# Mutating a minibinder against GrpE

The target was protein GrpE from the Parcubacteria group.

Target sequence: MVQKKKSPKEILAERDKYLAGWQRAQADYVNLQKEMEENRSKYAAYAKQDILEEILPIIDHFEEGLKHIPKDQKKESWITGIEHIKKQLDDFCGRQGLESFGKKGDEFDPEKHEALSQEENDKMEGKVIKVVKKGYIRGEKVIRPAQVVVGSKAKKK

Starting binder: SKSSKEKFLKSFFFSLLAKLLIILAAFKGDPEKLEKVKKLGKKDDPEAFEELMKMFQEVEEELEKNQ

Predicted starting complex, target first:
Amino acid sequence: MVQKKKSPKEILAERDKYLAGWQRAQADYVNLQKEMEENRSKYAAYAKQDILEEILPIIDHFEEGLKHIPKDQKKESWITGIEHIKKQLDDFCGRQGLESFGKKGDEFDPEKHEALSQEENDKMEGKVIKVVKKGYIRGEKVIRPAQVVVGSKAKKK
Amino acid sequence: SKSSKEKFLKSFFFSLLAKLLIILAAFKGDPEKLEKVKKLGKKDDPEAFEELMKMFQEVEEELEKNQ
């Protein structure tokens, strides 16, 4: 059966159908743009945290290296430059909300501390005796636990 | 000796700075700076060391501007 010529009413219905399809495509495009922006923001925040986590061992190594500089070399210009860079790195991390923690006398907290070993010390039972590596926290999230030695109850005699 | 210890310390900090810049350049998505840092990080001379310190300032400033 040969299809008849479309009526004005059928032409308008097709136009409305195409218009609805175009409007849906426009809405889909806007939603995709919004989704891409949300994903971009999520990846940027994730990437920032990844950077901070990778920088922490570098901070540790800077601090360790600076401790081993002989007194007679501490005032050399390149040493001063390294200290300046370390300060800027600390400031950058601080501006990102990063705070260090972990000191002798703190109560051991398994959410913040990683006990590397225990030493018998009745006076310091359940407390941090020594800090091997500082912990870092950002807001309420522990980025890296402090690595510590914890006091334990002395064994019976 | 004094000269050997200074060479070791400079090499140690040079490596740390190069590693730091690689991390920051990769995060920034700057392949030219990443390649420059990798190339510079293979040198062990005073000019390369000063260049790395300058690059750290540039990268840190760029990261602040994009806040």
């Amino acid at each position: 059966m040969v299809q008849k010529k479309k009526s004005p009413k059928e032409i308008l219905a097709e136009r409305d159908k195409y218009l609805a399809g175009w409007q849906r495509a426009q809405a889909d495009y806007v939603n995709l743009q919004k989704e891409m922006e949300e994903n971009r923001s999520k990846y940027a925040a994730y990437a920032k945290q990844d950077i901070l986590e990778e920088i922490l061992p570098i901070i540790d190594h800077f601090e360790e290296g600076l401790k081993h500089i002989p007194k007679d070399q501490k005032k050399e210009s390149w040493i001063t430059g390294i200290e300046h860079i370390k300060k800027q790195l600390d400031d950058f991390c601080g501006r990102q909300g990063l705070e260090s923690f972990g000191k002798k006398g703190d109560e051991f907290d398994p959410e913040k501390h990683e006990a590397l070993s225990q030493e018998e010390n009745d006076k310091m039972e359940g407390k941090v005796i020594k800090v091997v590596k500082k912990g870092y926290i950002r807001g309420e999230k522990v980025i890296r636990p402090a690595q510590v030695v914890v006091g334990s109850k002395a064994k019976k005699k | 000796s004094k000269s050997s210890k200074e060479k070791f310390l400079k090499s140690f900090f040079f490596s740390l700075l190069a590693k730091l810049l690689i991390i920051l350049a990769a995060f920034k998505g700057d392949p030219e700076k990443l390649e420059k840092v990798k190339k510079l990080g293979k040198k062990d001379d005073p000019e390369a060391f000063e260049e790395l310190m300058k690059m750290f300032q540039e990268v840190e400033e760029e990261l602040e501007k994009n806040q």

All structures and outcomes here were computed by structure prediction, and none was measured in an assay.

## L16->F

Binder L16, in helix 1, lay against target H61 and F62. L16->F left the design a weaker predicted binder. The ring kept both contacts and added target I58, but binder E64 lost its salt bridge to target R95. The extra bulk may have disturbed how the helices sat.

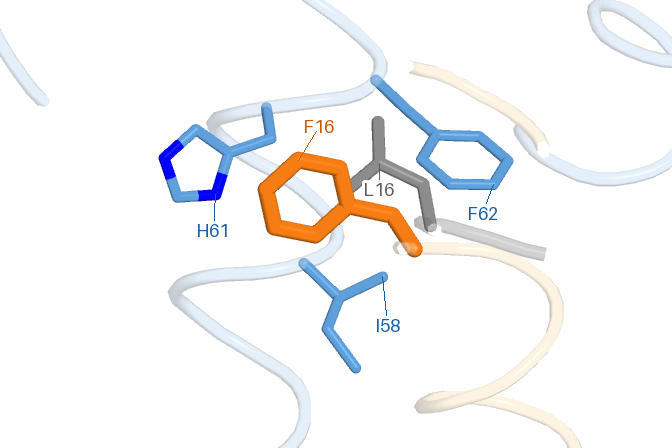
L16->F beside target I58, H61 and F62, with the old side chain gray, the new one orange and target residues blue. Throughout, dashed lines are the polar contacts of just the one model drawn; the text follows the consensus of the predictions, so the two can differ.

## I23->L and Q67->M

Binder I23, in helix 1, touched target I51 and E54, while the terminal Q67 grazed target K48 and Q96. The predicted verdict was an equivalent binder, so the incumbent stayed. L23 added target I55, and M67 met target F92 and made a backbone hydrogen bond to target Q96. The pose shifted, and lost contacts at binder L20 and F49 may have offset the gains.

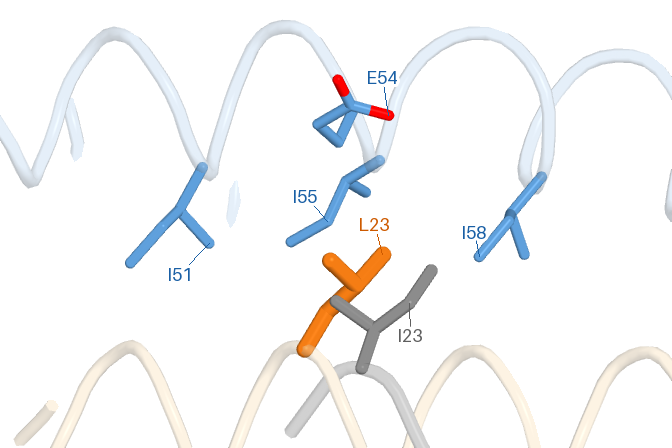
I23->L with target I51, E54, I55 and I58.

## L63->A

Binder L63, in helix 3, rested on target F92. With L63->A, the complex was expected to be less stable. Alanine made no lasting contact, probably being too short to cover that aromatic ring.

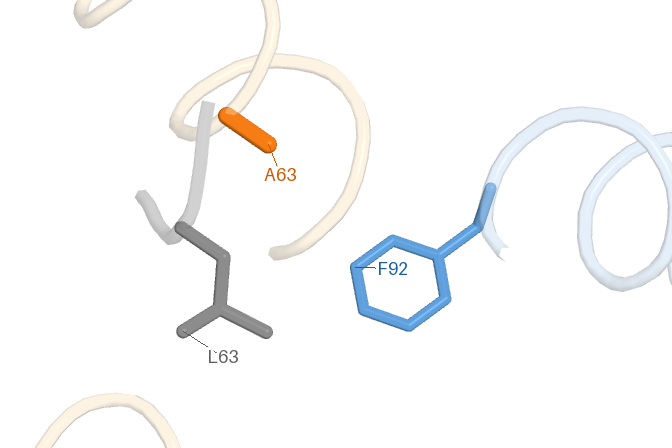
L63->A beside target F92.

## L9->M

Binder L9, in helix 1, contacted target I69 and W78. L9->M weakened predicted binding. Methionine kept W78 and traded I69 for target G65. Its flexible, unbranched chain may have fitted this hydrophobic patch less snugly.

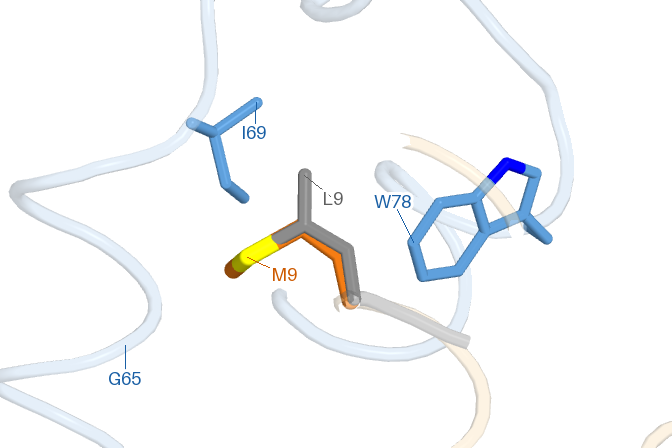
L9->M with target G65, I69 and W78.

## L9->I

The same leucine, against target I69 and W78, next became isoleucine. The computed verdict was an equivalent binder, and L9 was retained. I9 held only W78, which suggested that the I69 contact was dispensable given a branched, hydrophobic side chain.

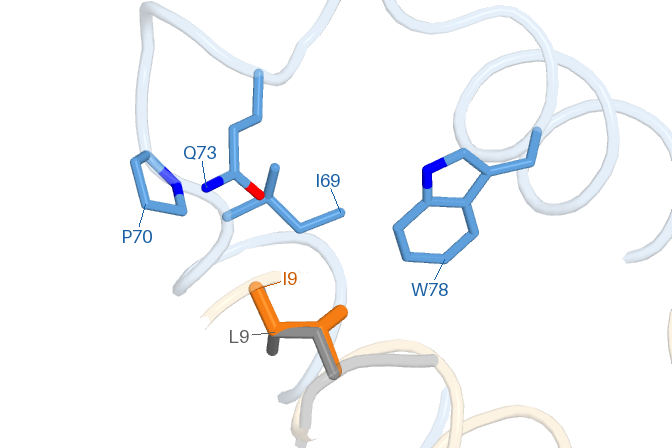
L9->I with target I69, P70, Q73 and W78.

## L9->D

L9->D put a charge where leucine had met target I69 and W78. The modelled complex was less stable. Aspartate touched I69 but lost W78, and the binder's polar links to target Q88 and R95 also went. A carboxylate was probably ill suited to such nonpolar neighbors.

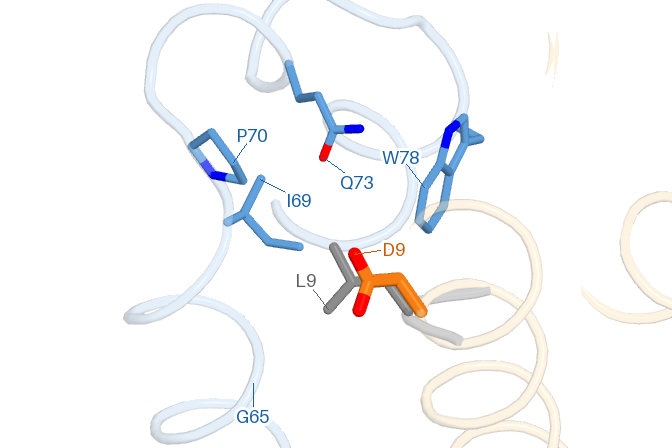
L9->D with target G65, I69, P70, Q73 and W78.

## F13->L

Binder F13, in helix 1, nestled among target F62, G65, L66, I69, W78 and I82. F13->L left a far weaker predicted binder. The variant could not be placed reliably on the target, so its contacts were unknown. Leucine presumably could not stand in for the flat ring.

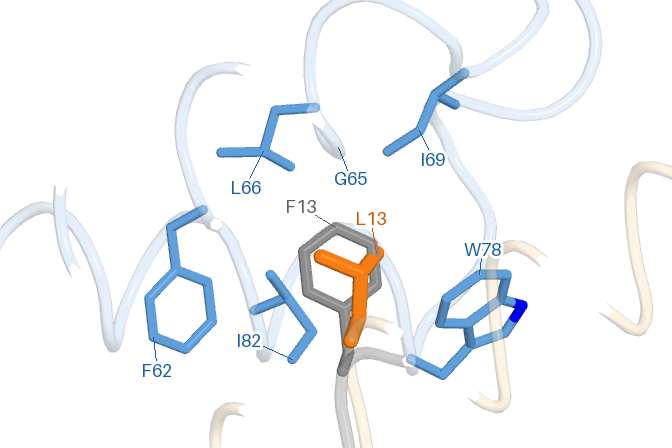
F13->L with target F62, G65, L66, I69, W78 and I82.

## L24->A

Binder L24, in helix 1, only brushed target I55. The predicted verdict on L24->A was a severely impaired binder. Alanine had no persistent contact, binder L20 exchanged target I55 for F62, and binder F56 lost target Q88. These changes hardly explained so large a drop, though L24 may have braced the binder's own fold.

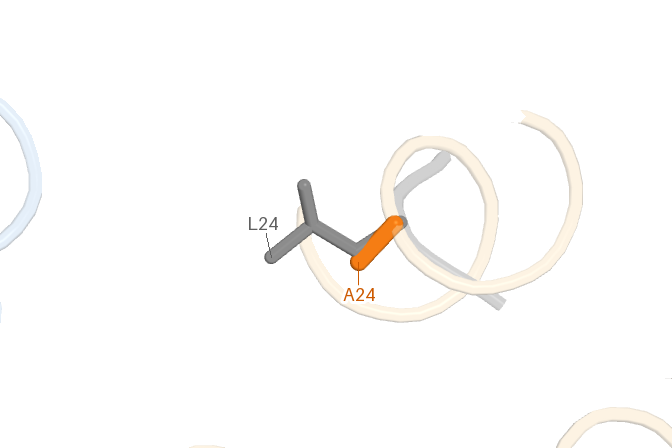
L24->A, with no target residue near enough to draw.

## F13->I

F13->I replaced the ring enclosed by target F62, G65, L66, I69, W78 and I82. The complex was predicted to be far less stable, and no trustworthy arrangement emerged. As with leucine, hydrophobicity alone appeared insufficient for this pocket.

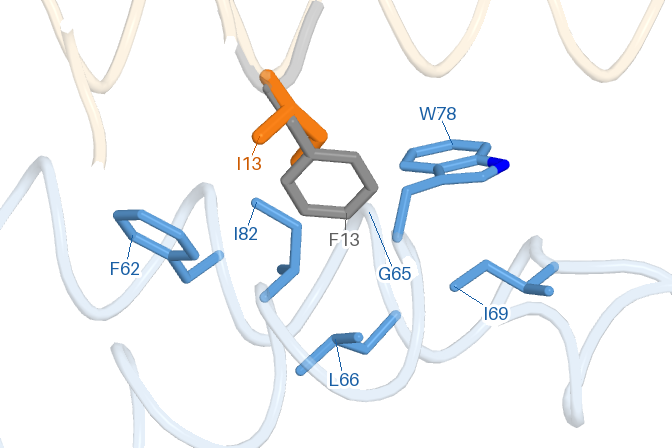
F13->I with target F62, G65, L66, I69, W78 and I82.

## L20->R and Q57->N

Binder L20, in helix 1, sat against target I55, I58 and L89, and binder Q57, in helix 3, hydrogen-bonded to target Q88. Together the mutations left a much weaker predicted binder, whose placement was uncertain. Burying a charge among aliphatic residues was a plausible cause, but the shorter amide at position 57 could also have contributed.

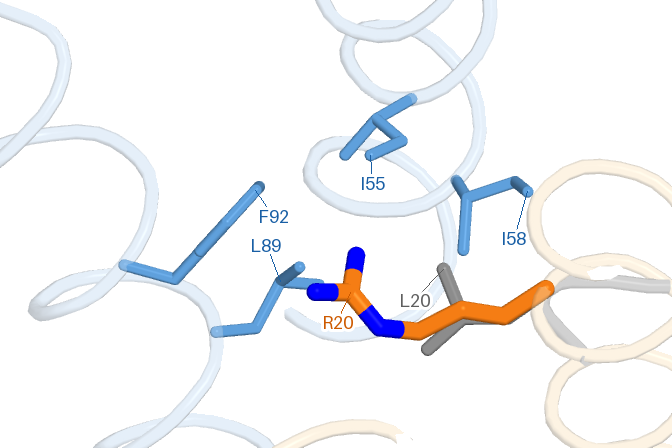
L20->R with target I55, I58, L89 and F92.

## K10->F

Binder K10, in helix 1, leaned on target W78. The computed verdict on K10->F was an improved binder, which became the incumbent. F10 kept the same partner, while binder L16 gained target I58 and binder I23 lost target E54. An aromatic ring probably covered the tryptophan better than a flexible, charged chain had.

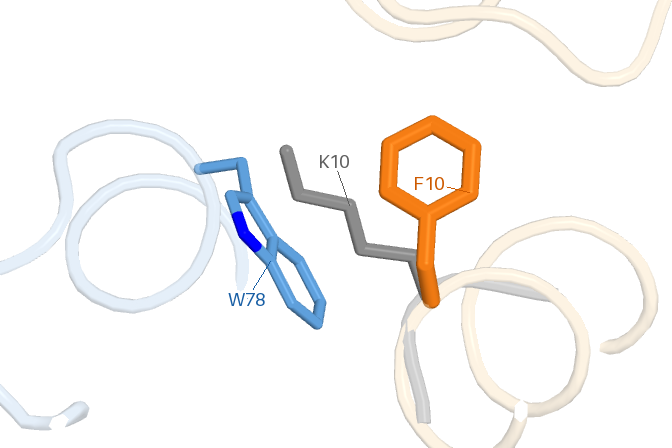
K10->F beside target W78.

## A26->S

In the new incumbent, binder A26 in helix 1 touched target M36. With A26->S, the complex was expected to be about as stable as before, and alanine stayed. Serine made no consistent contact, suggesting that the one with M36 was worth little.

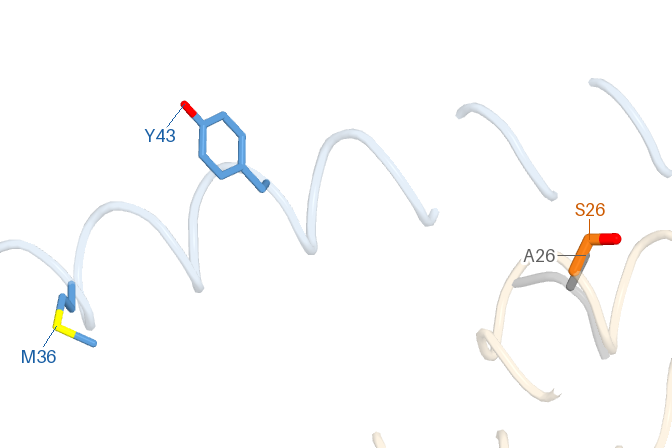
A26->S with target M36 and Y43.

## E60->M

Binder E60, in helix 3, formed a salt bridge with target R95. E60->M made a stronger predicted binder and was carried forward. Methionine gave up the bridge and settled against target F92. Covering that ring was probably worth more than the ion pair, whose charges water could also satisfy.

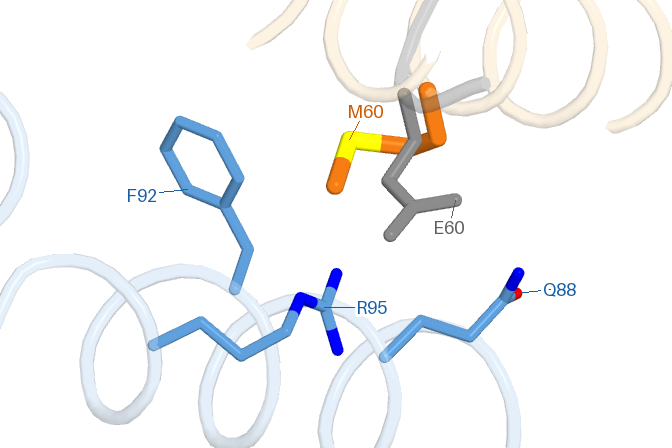
E60->M with target Q88, F92 and R95.

## A26->E

Binder A26 by now had no regular partner on the target. The predicted verdict on A26->E was an equivalent binder, and it was not kept. Glutamate found no partner either, so the charge probably sat in solvent.

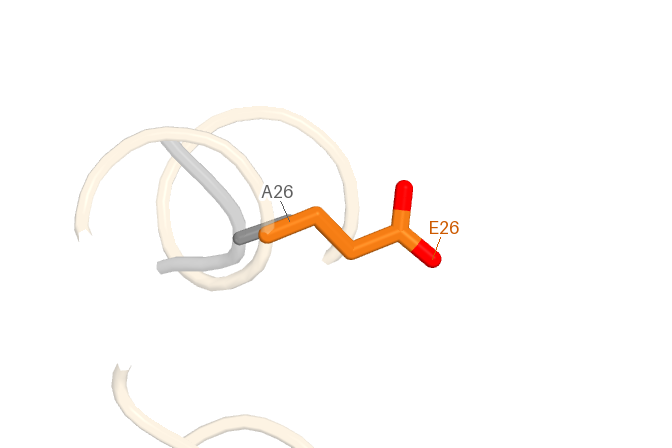
A26->E, with no target residue close enough to show.

## F12->Y

Binder F12, in helix 1, lay over target H61 and G65. With F12->Y, the modelled complex was about as stable, and the incumbent stood. Tyrosine kept both contacts and hydrogen-bonded to the H61 backbone, perhaps only repaying the cost of taking its hydroxyl out of water.

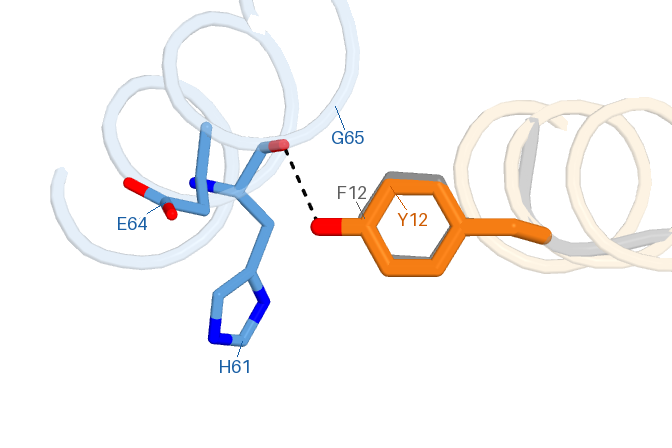
F12->Y with target H61, E64 and G65.

## F27->Y

Binder F27, in helix 1, contacted target A47, K48 and I51. F27->Y left predicted binding about equal and was not adopted. Tyrosine retained only I51, which suggested that the other contacts contributed little.

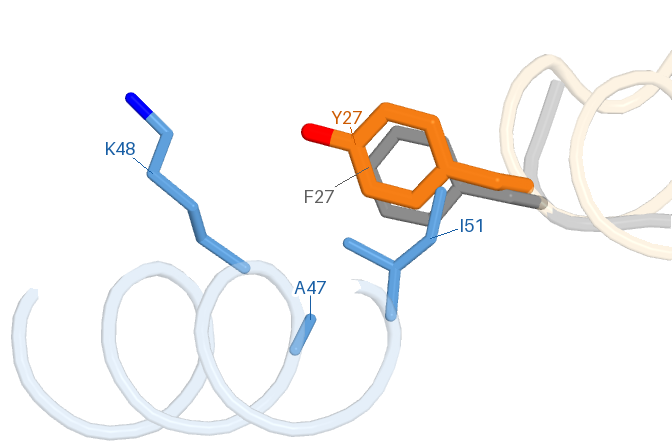
F27->Y with target A47, K48 and I51.

## F13->A

F13->A removed the ring from among target F62, G65, L66, I69, W78 and I82. The computed verdict was an impaired binder. Alanine reached only W78 and I82, probably leaving the pocket underfilled. The penalty was milder than with leucine or isoleucine, perhaps because alanine avoided an awkward fit, or because this incumbent already carried F10 and M60.

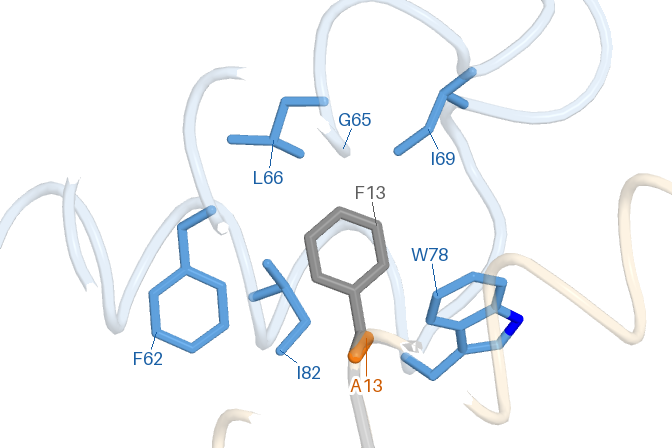
F13->A with target F62, G65, L66, I69, W78 and I82.

## I23->L and F49->M

Binder I23 touched target I51 and E54, and binder F49, in helix 3, touched target W78 and I82. With both mutations, the complex was predicted to be more stable, and the variant became the incumbent. L23 added target I55, while M49 kept only W78. Binder L20, L24 and F27 gained target I55, F92 and L52, respectively. Closer packing along helix 1 may have been responsible, but neither mutation was tried alone, and I23->L had brought no gain when paired with Q67->M.

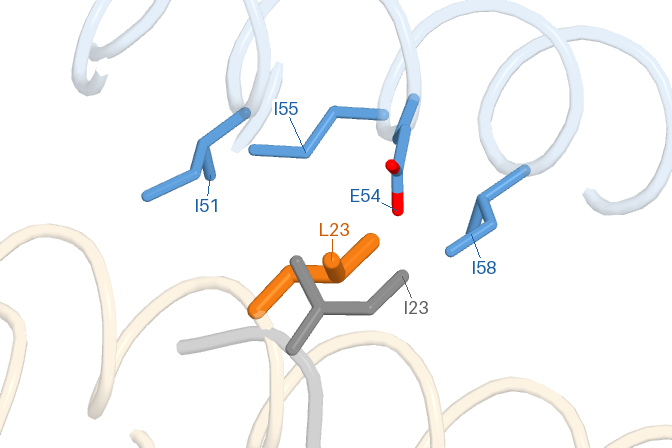
I23->L with target I51, E54, I55 and I58.

## The final design

The best design carried K10->F, I23->L, F49->M and E60->M. It was predicted to bind far better than the starting binder, with a confidently modelled interface.

Final binder: SKSSKEKFLFSFFFSLLAKLLILLAAFKGDPEKLEKVKKLGKKDDPEAMEELMKMFQEVMEELEKNQ

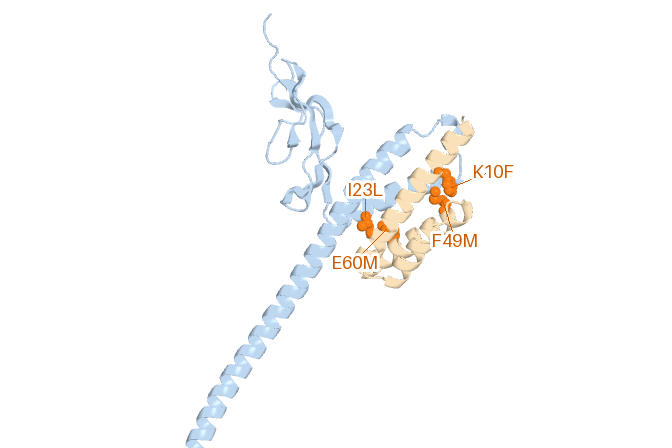
The final complex, with the target pale blue, the binder pale orange and the mutated side chains as orange spheres.

## What this target wants from a binder

The predictions favored broad hydrophobic coverage by binder helices 1 and 3. Binder position 13 needed phenylalanine, among the residues tried, for the pocket lined by target F62, L66, I69, W78 and I82. Around target W78, they preferred phenylalanine to lysine at binder position 10, and leucine or isoleucine at position 9. Target F92 was best served by sizeable nonpolar side chains, namely binder L24, M60 and L63. Binder L20 and L23 covered the aliphatic stretch around target I55, although L23 was favored only jointly with M49.

The changes to avoid, by these predictions, were replacing binder F13, trimming L24 or L63 to alanine, enlarging L16 to phenylalanine, putting aspartate or methionine at position 9, and combining L20->R with Q57->N. Polar residues at binder position 26 and tyrosine at 12 or 27 were tolerated, but brought no predicted gain.